The target is an orphan protein from Pseudoalteromonas.

Target sequence: MPLITDQQPAEQIKKLLCELETLVNNNDADAAALQLEALNTCLKSWCESAEQPSSDELTATLAHINTILTQANSHKDDSFKALLKHKKSDKAISAYKST

Starting antibody Fv, with heavy (H:) and light (L:) chains each numbered sequentially: VH: QVQLVQSGAEVKKPGASVKVSCKGSGYDFDFFLIHWVRQAPGQRLEWIGEIAMFFAFAKYNQKFKGRVTLTVDISASTAYMELSSLRSEDTAVYYCARNSIEGSTLLPLAIWGQGTLVTVSS VL: DVVMTQSPLSLPVTPGEPASISCRSSQSLLDSNGNNRLNWYLQKPGQSPQLLIYGASNRASGVPDRFSGSGSGTDFTLKISRVEAEDVGVYYCMQNLQLPLTFGQGTKVEIK

Folding the sequences together gives this model.
């Protein structure tokens, strides 16, 4: 269960990503899909907060996600298929206008 | 191969809007920042903004004062840049670009679209 | 905004000779990890920019070893040890330490 309130969002995201990576490496497809959903929720909340992620924080987060997906793809296993299916079911968040 | 393919050239009148597309291919997931950069004739490159594709979360150069909107269509792997209230000084080639990742190393703006000429005639 | 200043702005060269381009930033480009957030791009005539050097001194894949980058903090240099005809174009430095990303004015390298 993600905790967004009192923790630094960047540290919370790093923990969720490390847990996702472990689940992918163990080919635990059901748990990996749930963890990706938790990660997505935490990231959306962070993006909507007053203390939005910096460009560097977004870049680092996206790089870590891509590393995990590359690992899953190299195994060509159930966890990769589950993550790909979960990603395709997500809806886009509306883009912000310039202020 | 990873590619960014942009929509074709546009001719607009002052006060109009333009929407440029940037379609990505050669990769399975849209976990990237797409950057938008323009270059007026004979001028330096100028950063417009960036958008996180998967989250549709955007950051903008304040120079454009609310004239720019970045959006995405994740199902089409396409990012869009809309520039409104066009002026003659907005005549430029507009590029999309993204980072590349090699191992654990980030290569900034390593992949570029072919550019889209937007001409604003007064 | 971080101001990026290049010199020279025009650099006519004879093929086979070295070339050197300077980039100065209005503030230090060192990040909290000690990496210089300074990058070099080449825009050949009629083409999109291409990444040559990232992190001040690292060549991108496929970039010939005649290109080298150096410098730290606010002062950076791109060197071409032996200019070839295919090296003509406009060279830009770019900082990615903070938004907005900013580029230098460009240095046009052309054959004499």
């Amino acid at each position: 269960m993600p905790l967004i309130t009192d923790q630094q969002p960047a540290e919370q995201i790093k923990k969720l990503l490390c847990e996702l990576e472990t689940l992918v490496n163990n080919n635990d497809a059901d748990a990996a899909a749930l963890q990706l959903e938790a990660l997505n929720t935490c990231l959306k909340s962070w993006c909507e907060s007053a203390e939005q992620p910096s460009s560097d924080e977004l870049t680092a987060t996206l790089a870590h996600i891509n590393t995990i997906l590359t690992q899953a793809n190299s195994h060509k296993d159930d966890s990769f298929k589950a993550l790909l299916k979960h990603k395709k079911s997500d809806k886009a968040i509306s883009a912000y206008k310039s202020t | 191969q990873v590619q960014l393919v942009q929509s074709g050239a546009e001719v607009k009148k002052p006060g109009a809007s333009v929407k440029v597309s940037c379609k990505g291919s050669g990769y399975d997931f849209d976990f990237f920042l797409i950057h938008w950069v323009r270059q007026a004739p004979g001028q330096r490159l100028e950063w417009i903004g960036e958008i996180a594709m998967f989250f549709a979360f955007a950051k903008y150069n304040q120079k454009f004062k609310g004239r720019v909107t970045l959006t995405v269509d994740i199902s089409a792997s396409t990012a869009y840049m809309e520039l409104s209230s066009l002026r003659s000084e907005d005549t430029a080639v507009y590029y999309c670009a993204r980072n590349s990742i090699e191992g654990s190393t980030l290569l900034p703006l390593a992949i570029w679209g072919q550019g889209t000429l937007v001409t604003v005639s007064s | 905004d971080v101001v990026m200043t290049q010199s020279p702005l025009s650099l006519p060269v004879t093929p086979g000779e070295p070339a050197s381009i300077s980039c100065r930033s209005s503030q230090s480009l060192l990040d909290s990890n000690g990496n210089n957030r300074l990058n070099w791009y080449l825009q050949k005539p009629g083409q999109s920019p291409q990444l040559l050097i990232y992190g001040a001194s690292n060549r991108a894949s496929g970039v010939p070893d005649r290109f080298s980058g150096s410098g730290s903090g606010t002062d950076f240099t791109l060197k071409i040890s032996r200019v070839e005809a295919e090296d003509v174009g406009v060279y830009y430095c770019m900082q990615n330490l903070q938004l907005p990303l900013t580029f230098g004015q460009g240095t046009k390298v052309e054959i004499k």

All structures and binding effects here are model predictions, so experiments might show something different.

Problem 1. Is it true, as my colleague thinks, that H:p.Leu33Phe weakens binding relative to the starting design?

Solution. Yes, predicted binding is far weaker. H:Leu33, in CDR-H1, rests against target Leu58 and Leu62, and the variant has no reliable pose. Phenylalanine is also hydrophobic, so its bulk or shape is the likely difficulty.

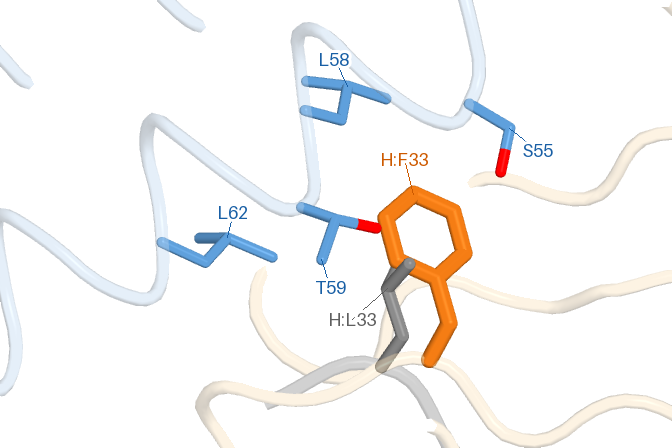
H:p.Leu33Phe beside target Leu58 and Leu62, with the old side chain gray, the new one orange and target residues blue. Only one of the repeated predictions is pictured each time, with dashes for its possible hydrogen bonds; the discussion ignores those that don't recur across predictions.

Problem 2. True or false: H:p.Ala58Ile/H:p.Asn99Gln would outperform the running best.

Solution. False, it is predicted to fall far behind. H:Ala58 in CDR-H2 only grazes target Tyr96, as H:Asn99 in CDR-H3 does target Thr59. Larger residues may crowd these loops, but the variant's placement is uncertain and neither mutation is isolated.

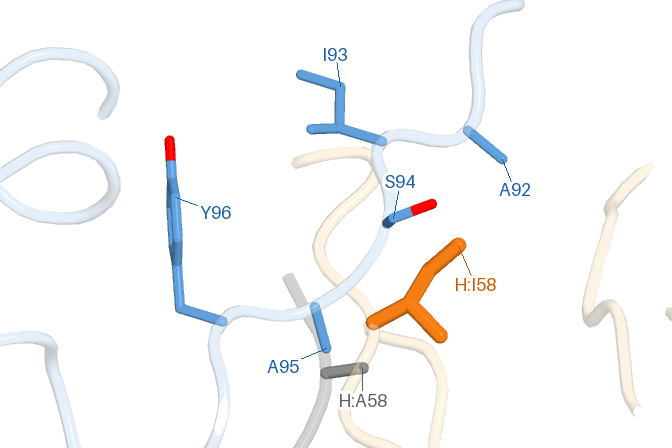
H:p.Ala58Ile near target Ala95 and Tyr96.

Problem 3. I only have budget for variants that improve binding. Does H:p.Asn99Ala qualify?

Solution. It doesn't; predicted binding goes down, and no dependable pose emerges. The faint contact of H:Asn99 with target Thr59 hardly explains this; perhaps the asparagine helps shape CDR-H3.

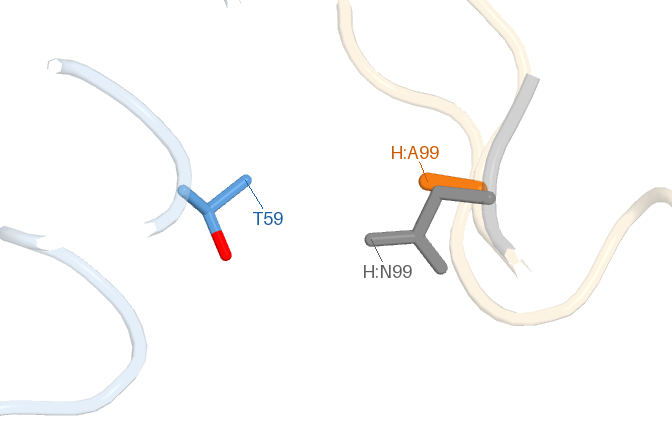
H:p.Asn99Ala near target Thr59.

Problem 4. Is this binder improved by H:p.Ala56Gly?

Solution. It appears not; predicted binding is about the same. H:Ala56 in CDR-H2 brushes target Ala92, Ala95 and Tyr96, while glycine makes no lasting contact. The methyl group seems to contribute little, and the starting design remains the running best.

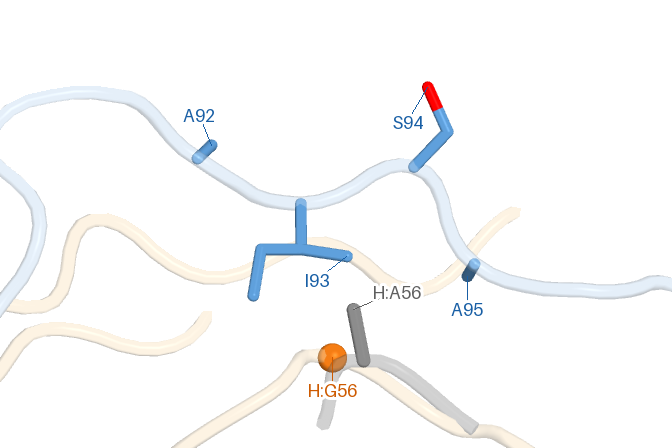
H:p.Ala56Gly near target Ala92 and Ala95.

Problem 5. How is the thermodynamic favourability of binding affected by H:p.Glu50Ser/H:p.Phe55Tyr?

Solution. It is predicted to go down. In CDR-H2, H:Glu50 hydrogen-bonds to target Ser55, and H:Phe55 lies against target Leu43 and Leu62. Serine may be too short for that bond, or tyrosine's hydroxyl may suit the leucines poorly. With paired mutations and no trustworthy pose, the cause stays open.

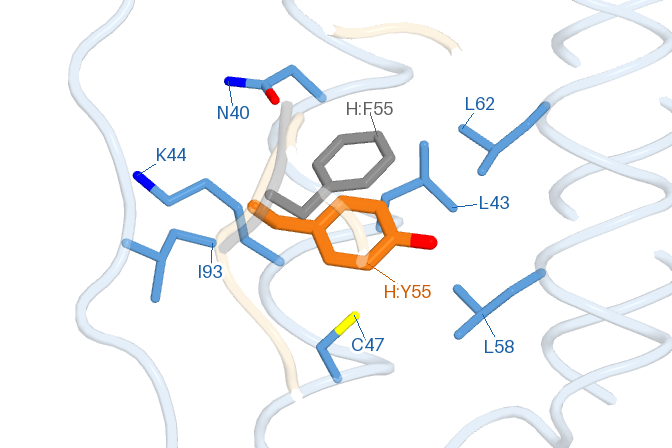
H:p.Phe55Tyr overlaid on the earlier pose, near target Leu43 and Leu62.

Problem 6. What's the effect of H:p.Phe31Ile on binding?

Solution. Negative, and strongly so in the prediction. H:Phe31 in CDR-H1 contacts target Leu62, Ile65, Leu69 and Lys87, with a backbone hydrogen bond to target Asn66. The variant cannot be placed reliably. Isoleucine branches close to the backbone and may fit this largely hydrophobic patch badly.

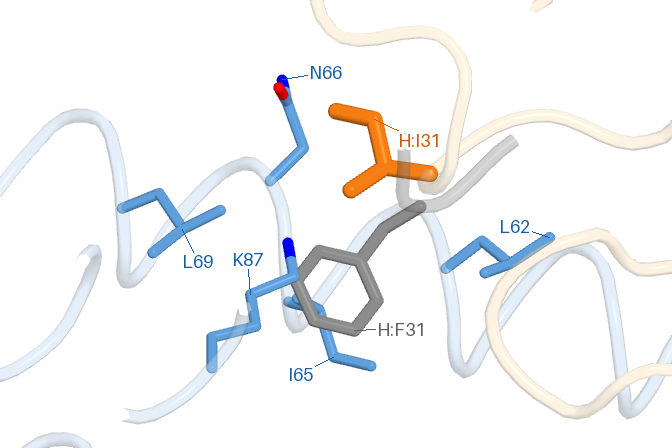
H:p.Phe31Ile near target Leu62, Ile65 and Leu69.

Problem 7. My colleague thinks H:p.Ile51Phe/L:p.Leu99Ile binds more poorly than the running best. Do you agree?

Solution. Yes, it is predicted to bind far more poorly. H:Ile51 in CDR-H2 has no persistent target contact, while L:Leu99 in CDR-L3 touches target Ser55. The variant's pose is unresolved. The ring might disturb the antibody's own packing, or isoleucine might spoil the light-chain contact.

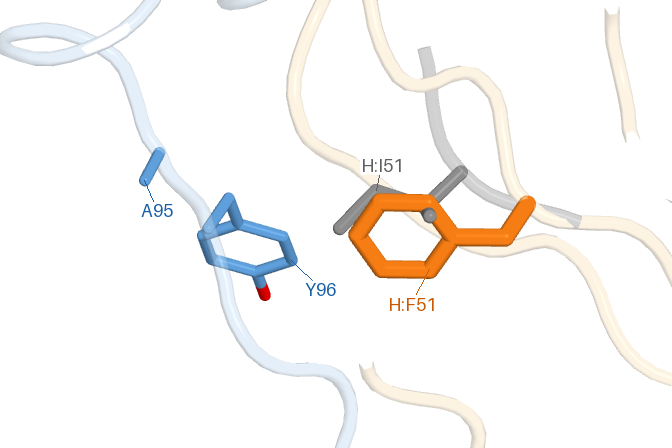
H:p.Ile51Phe with target Ala95 and Tyr96.

Problem 8. True or false: H:p.Phe55Leu would outperform the running best.

Solution. True, it is predicted to bind better. H:Leu55 keeps the contact with target Leu43 and gives up the one with target Leu62. A smaller, more flexible hydrophobic side chain may settle more comfortably here, though the contacts alone don't explain the gain. The mutation is carried forward.

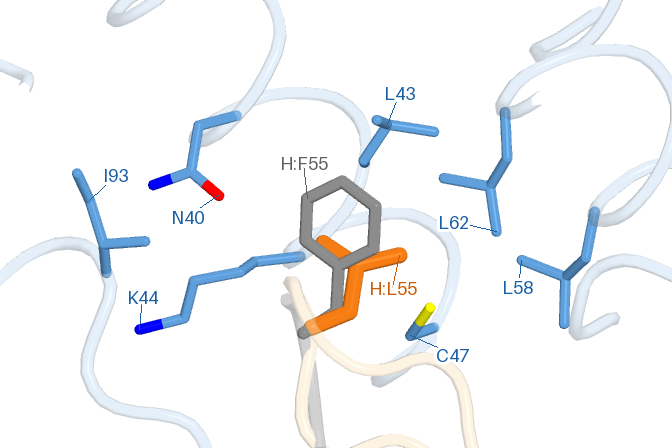
H:p.Phe55Leu near target Leu43 and Leu62.

Problem 9. I can only pay for improved binders. Does L:p.Leu99His qualify?

Solution. It doesn't; modelled binding drops. Histidine touches target Ser55 as leucine does and adds a hydrogen bond to it, while the pose shifts. The new bond may not repay the cost of moving the binder or stripping water from a polar ring.

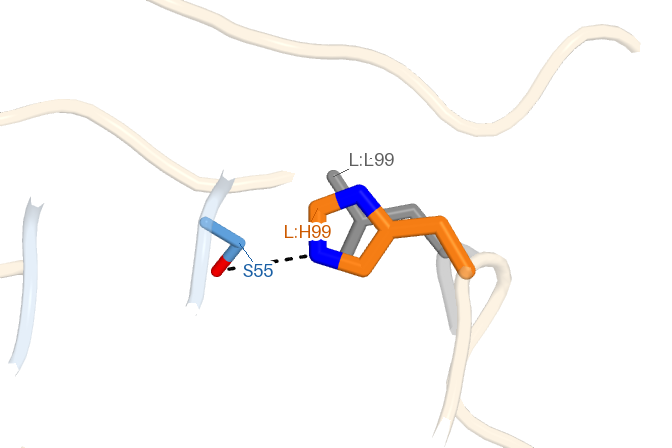
L:p.Leu99His beside target Ser55.

Problem 10. Is the running best improved by H:p.Phe54Tyr?

Solution. It appears so; predicted binding strengthens. H:Phe54 in CDR-H2 meets target Asn40 and Lys87, whereas tyrosine retains only Asn40. The binder shifts, and H:Phe31 also loses target Lys87. A hydroxyl plausibly suits the polar amide of target Asn40. This mutation joins H:p.Phe55Leu in the running best.

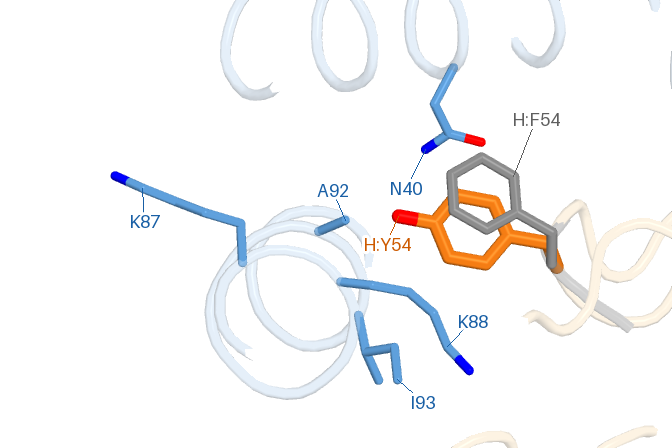
H:p.Phe54Tyr near target Asn40 and Lys87.

Problem 11. How does H:p.Phe31Asp/H:p.Lys59Tyr affect the thermodynamic favourability of binding?

Solution. It falls steeply in the prediction, leaving no credible pose. H:Phe31 covers target Leu62, Ile65 and Leu69, where a charge would probably be costly to bury. H:Lys59 in CDR-H2 hydrogen-bonds to the backbone of target Pro53 and leans on target Ser54, which tyrosine may not reproduce. Either mutation could be responsible.

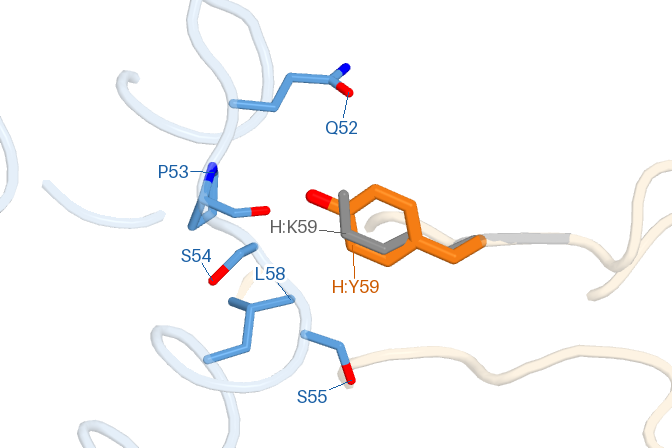
H:p.Lys59Tyr overlaid on the earlier pose, near target Pro53 and Ser54.

Problem 12. What does H:p.Lys59Gln do to binding?

Solution. Weakens it, by a large predicted margin. The hydrogen bond to target Pro53 and the contact with target Ser54 disappear; in a shifted pose, glutamine merely skims target Pro53 and Leu58. Lysine's reach and charged tip seem important for engaging that backbone carbonyl.

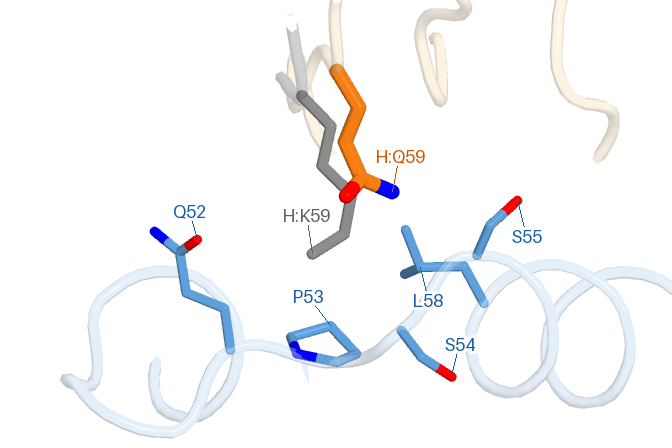
H:p.Lys59Gln near target Pro53, Ser54 and Leu58.

Problem 13. My colleague expects H:p.Leu55Arg to bind more poorly than the running best. What is your opinion?

Solution. The prediction agrees, and the loss is large. H:Leu55 sits against target Leu43, while the arginine variant finds no convincing pose. A long, charged side chain probably cannot replace this leucine-to-leucine contact.

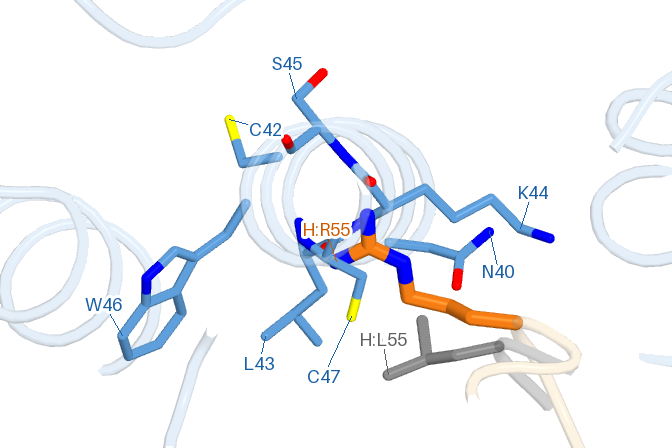
H:p.Leu55Arg overlaid on the earlier pose, near target Leu43 and Lys44.

Problem 14. True or false: H:p.Phe31Trp/H:p.Phe57Ile would outperform the running best.

Solution. False, it is predicted to underperform badly. H:Phe31 lies on target Leu62, Ile65 and Leu69, and H:Phe57 in CDR-H2 on target Cys47, Gln52 and Leu58. Tryptophan may overfill one site, or isoleucine underfill the other, but the new contacts are uncertain and the effects inseparable.

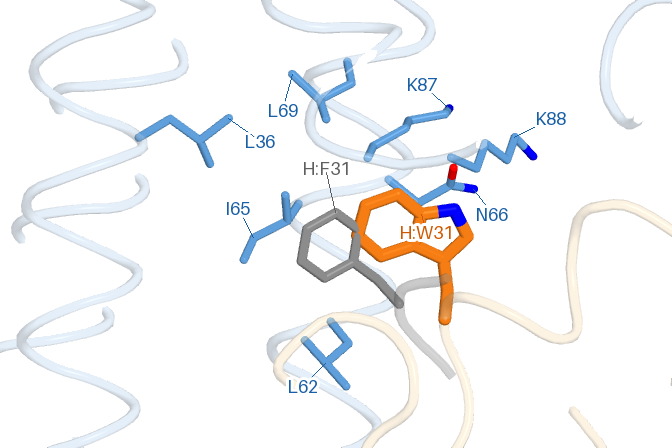
H:p.Phe31Trp near target Leu62, Ile65 and Leu69.

Problem 15. My budget covers only gains in binding. Does H:p.Phe31Leu/H:p.Thr105Pro qualify?

Solution. It qualifies; predicted binding goes up. H:Leu31 keeps target Leu62 and Ile65 and trades Leu69 for Asn66. In CDR-H3, H:Pro105 meets target Thr59, where threonine has no stable contact. As the pose shifts, H:Tyr54 gains target Leu62, while H:Leu33, H:Lys59 and H:Ile101 lose target Leu62, Ser54 and Ala63, respectively.

Leucine branches farther from the backbone than isoleucine, which may help it fit, and proline may stiffen its loop. Neither can be credited alone, and both are carried forward.

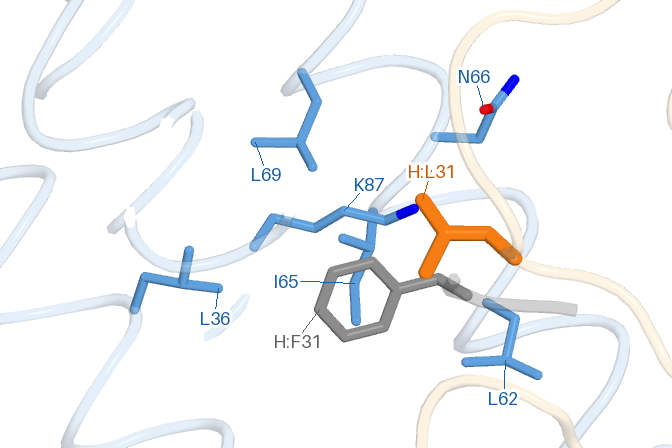
H:p.Phe31Leu near target Leu62, Ile65 and Asn66.

Problem 16. Does H:p.Ile101Phe improve this binder?

Solution. It appears not; computed binding is essentially unchanged. H:Ile101 in CDR-H3 now has no consistent target contact, whereas phenylalanine reaches target Leu62, Ala63 and Asn66. The accompanying shift in pose may offset the added packing. The running best keeps isoleucine.

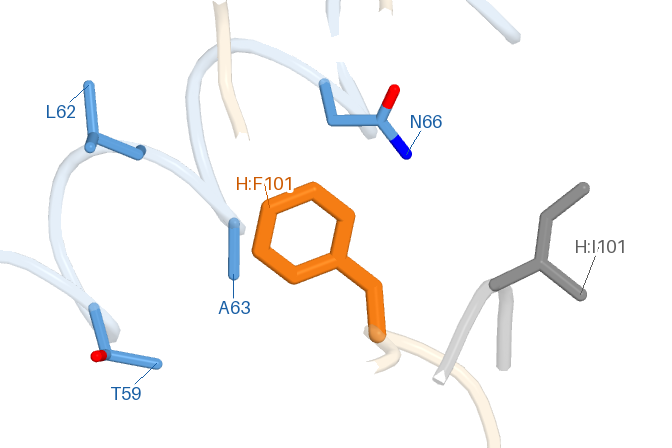
H:p.Ile101Phe near target Leu62, Ala63 and Asn66, with the old binder overlaid on the new pose.

Problem 17. What happens to the thermodynamic favourability of binding with H:p.Leu31Gln/H:p.Leu33Asn?

Solution. It is predicted to drop sharply, with no well-defined pose. H:Leu31 contacts target Leu62, Ile65 and Asn66, and H:Leu33 contacts target Leu58. Polar amides probably match this mostly nonpolar helix face poorly, though each mutation's share is unknown.

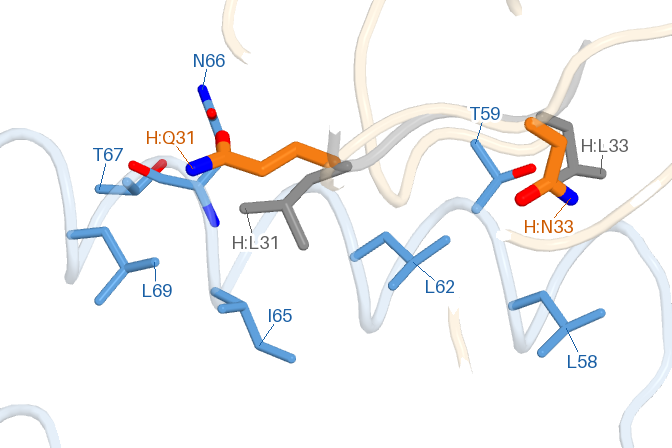
H:p.Leu31Gln/H:p.Leu33Asn overlaid on the earlier pose, near target Leu58, Leu62 and Ile65.

The overall best comes from trial 15 and carries H:p.Phe31Leu/H:p.Phe54Tyr/H:p.Phe55Leu/H:p.Thr105Pro. It is predicted to bind far better than the start, with a confidently modelled interface.

Its sequence: VH: QVQLVQSGAEVKKPGASVKVSCKGSGYDFDLFLIHWVRQAPGQRLEWIGEIAMYLAFAKYNQKFKGRVTLTVDISASTAYMELSSLRSEDTAVYYCARNSIEGSPLLPLAIWGQGTLVTVSS VL: DVVMTQSPLSLPVTPGEPASISCRSSQSLLDSNGNNRLNWYLQKPGQSPQLLIYGASNRASGVPDRFSGSGSGTDFTLKISRVEAEDVGVYYCMQNLQLPLTFGQGTKVEIK

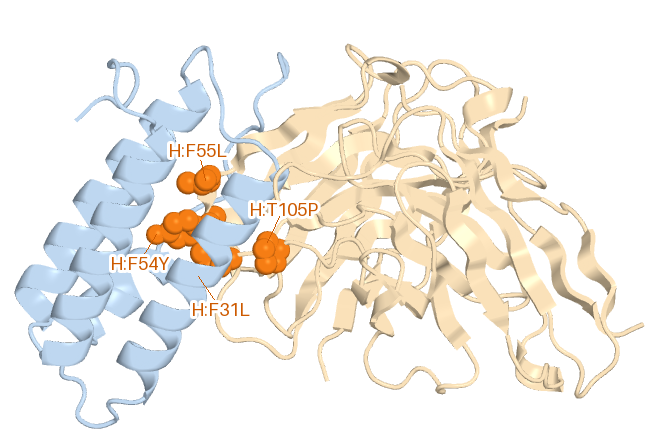
The whole final complex, with the target pale blue, the binder pale orange and side chains that differ from the start as orange spheres.

The predictions favour a binder that covers the target's helices with well-fitted hydrophobic side chains. Leucines at H:31, H:33 and H:55 meet target Leu62 and Ile65, Leu58, and Leu43, respectively, and H:Pro105 rests on target Thr59. Aromatic rings extend the interface: H:Phe29 against target Leu69, Asn73, Leu84 and Lys87, H:Phe57 against target Cys47, Gln52, Pro53, Leu58 and Tyr96, and framework H:Tyr60 against target Lys97, although no trial isolates these rings.

Among polar contacts, the predictions favour tyrosine at H:54, which hydrogen-bonds to target Asn40 in the final complex, and lysine at H:59, which reaches the backbone of target Pro53. The best design also retains the hydrogen bond from H:Glu50 to target Ser55 and a salt bridge from L:Arg37 to target Asp56.

The predictions discourage isoleucine at H:31, phenylalanine at H:33, arginine at H:55, glutamine at H:59, alanine at H:99 and histidine at L:99. Paired mutations also suggest keeping polar or charged side chains away from H:31 and H:33. On this target, matching shape and polarity appears to matter more than adding contacts.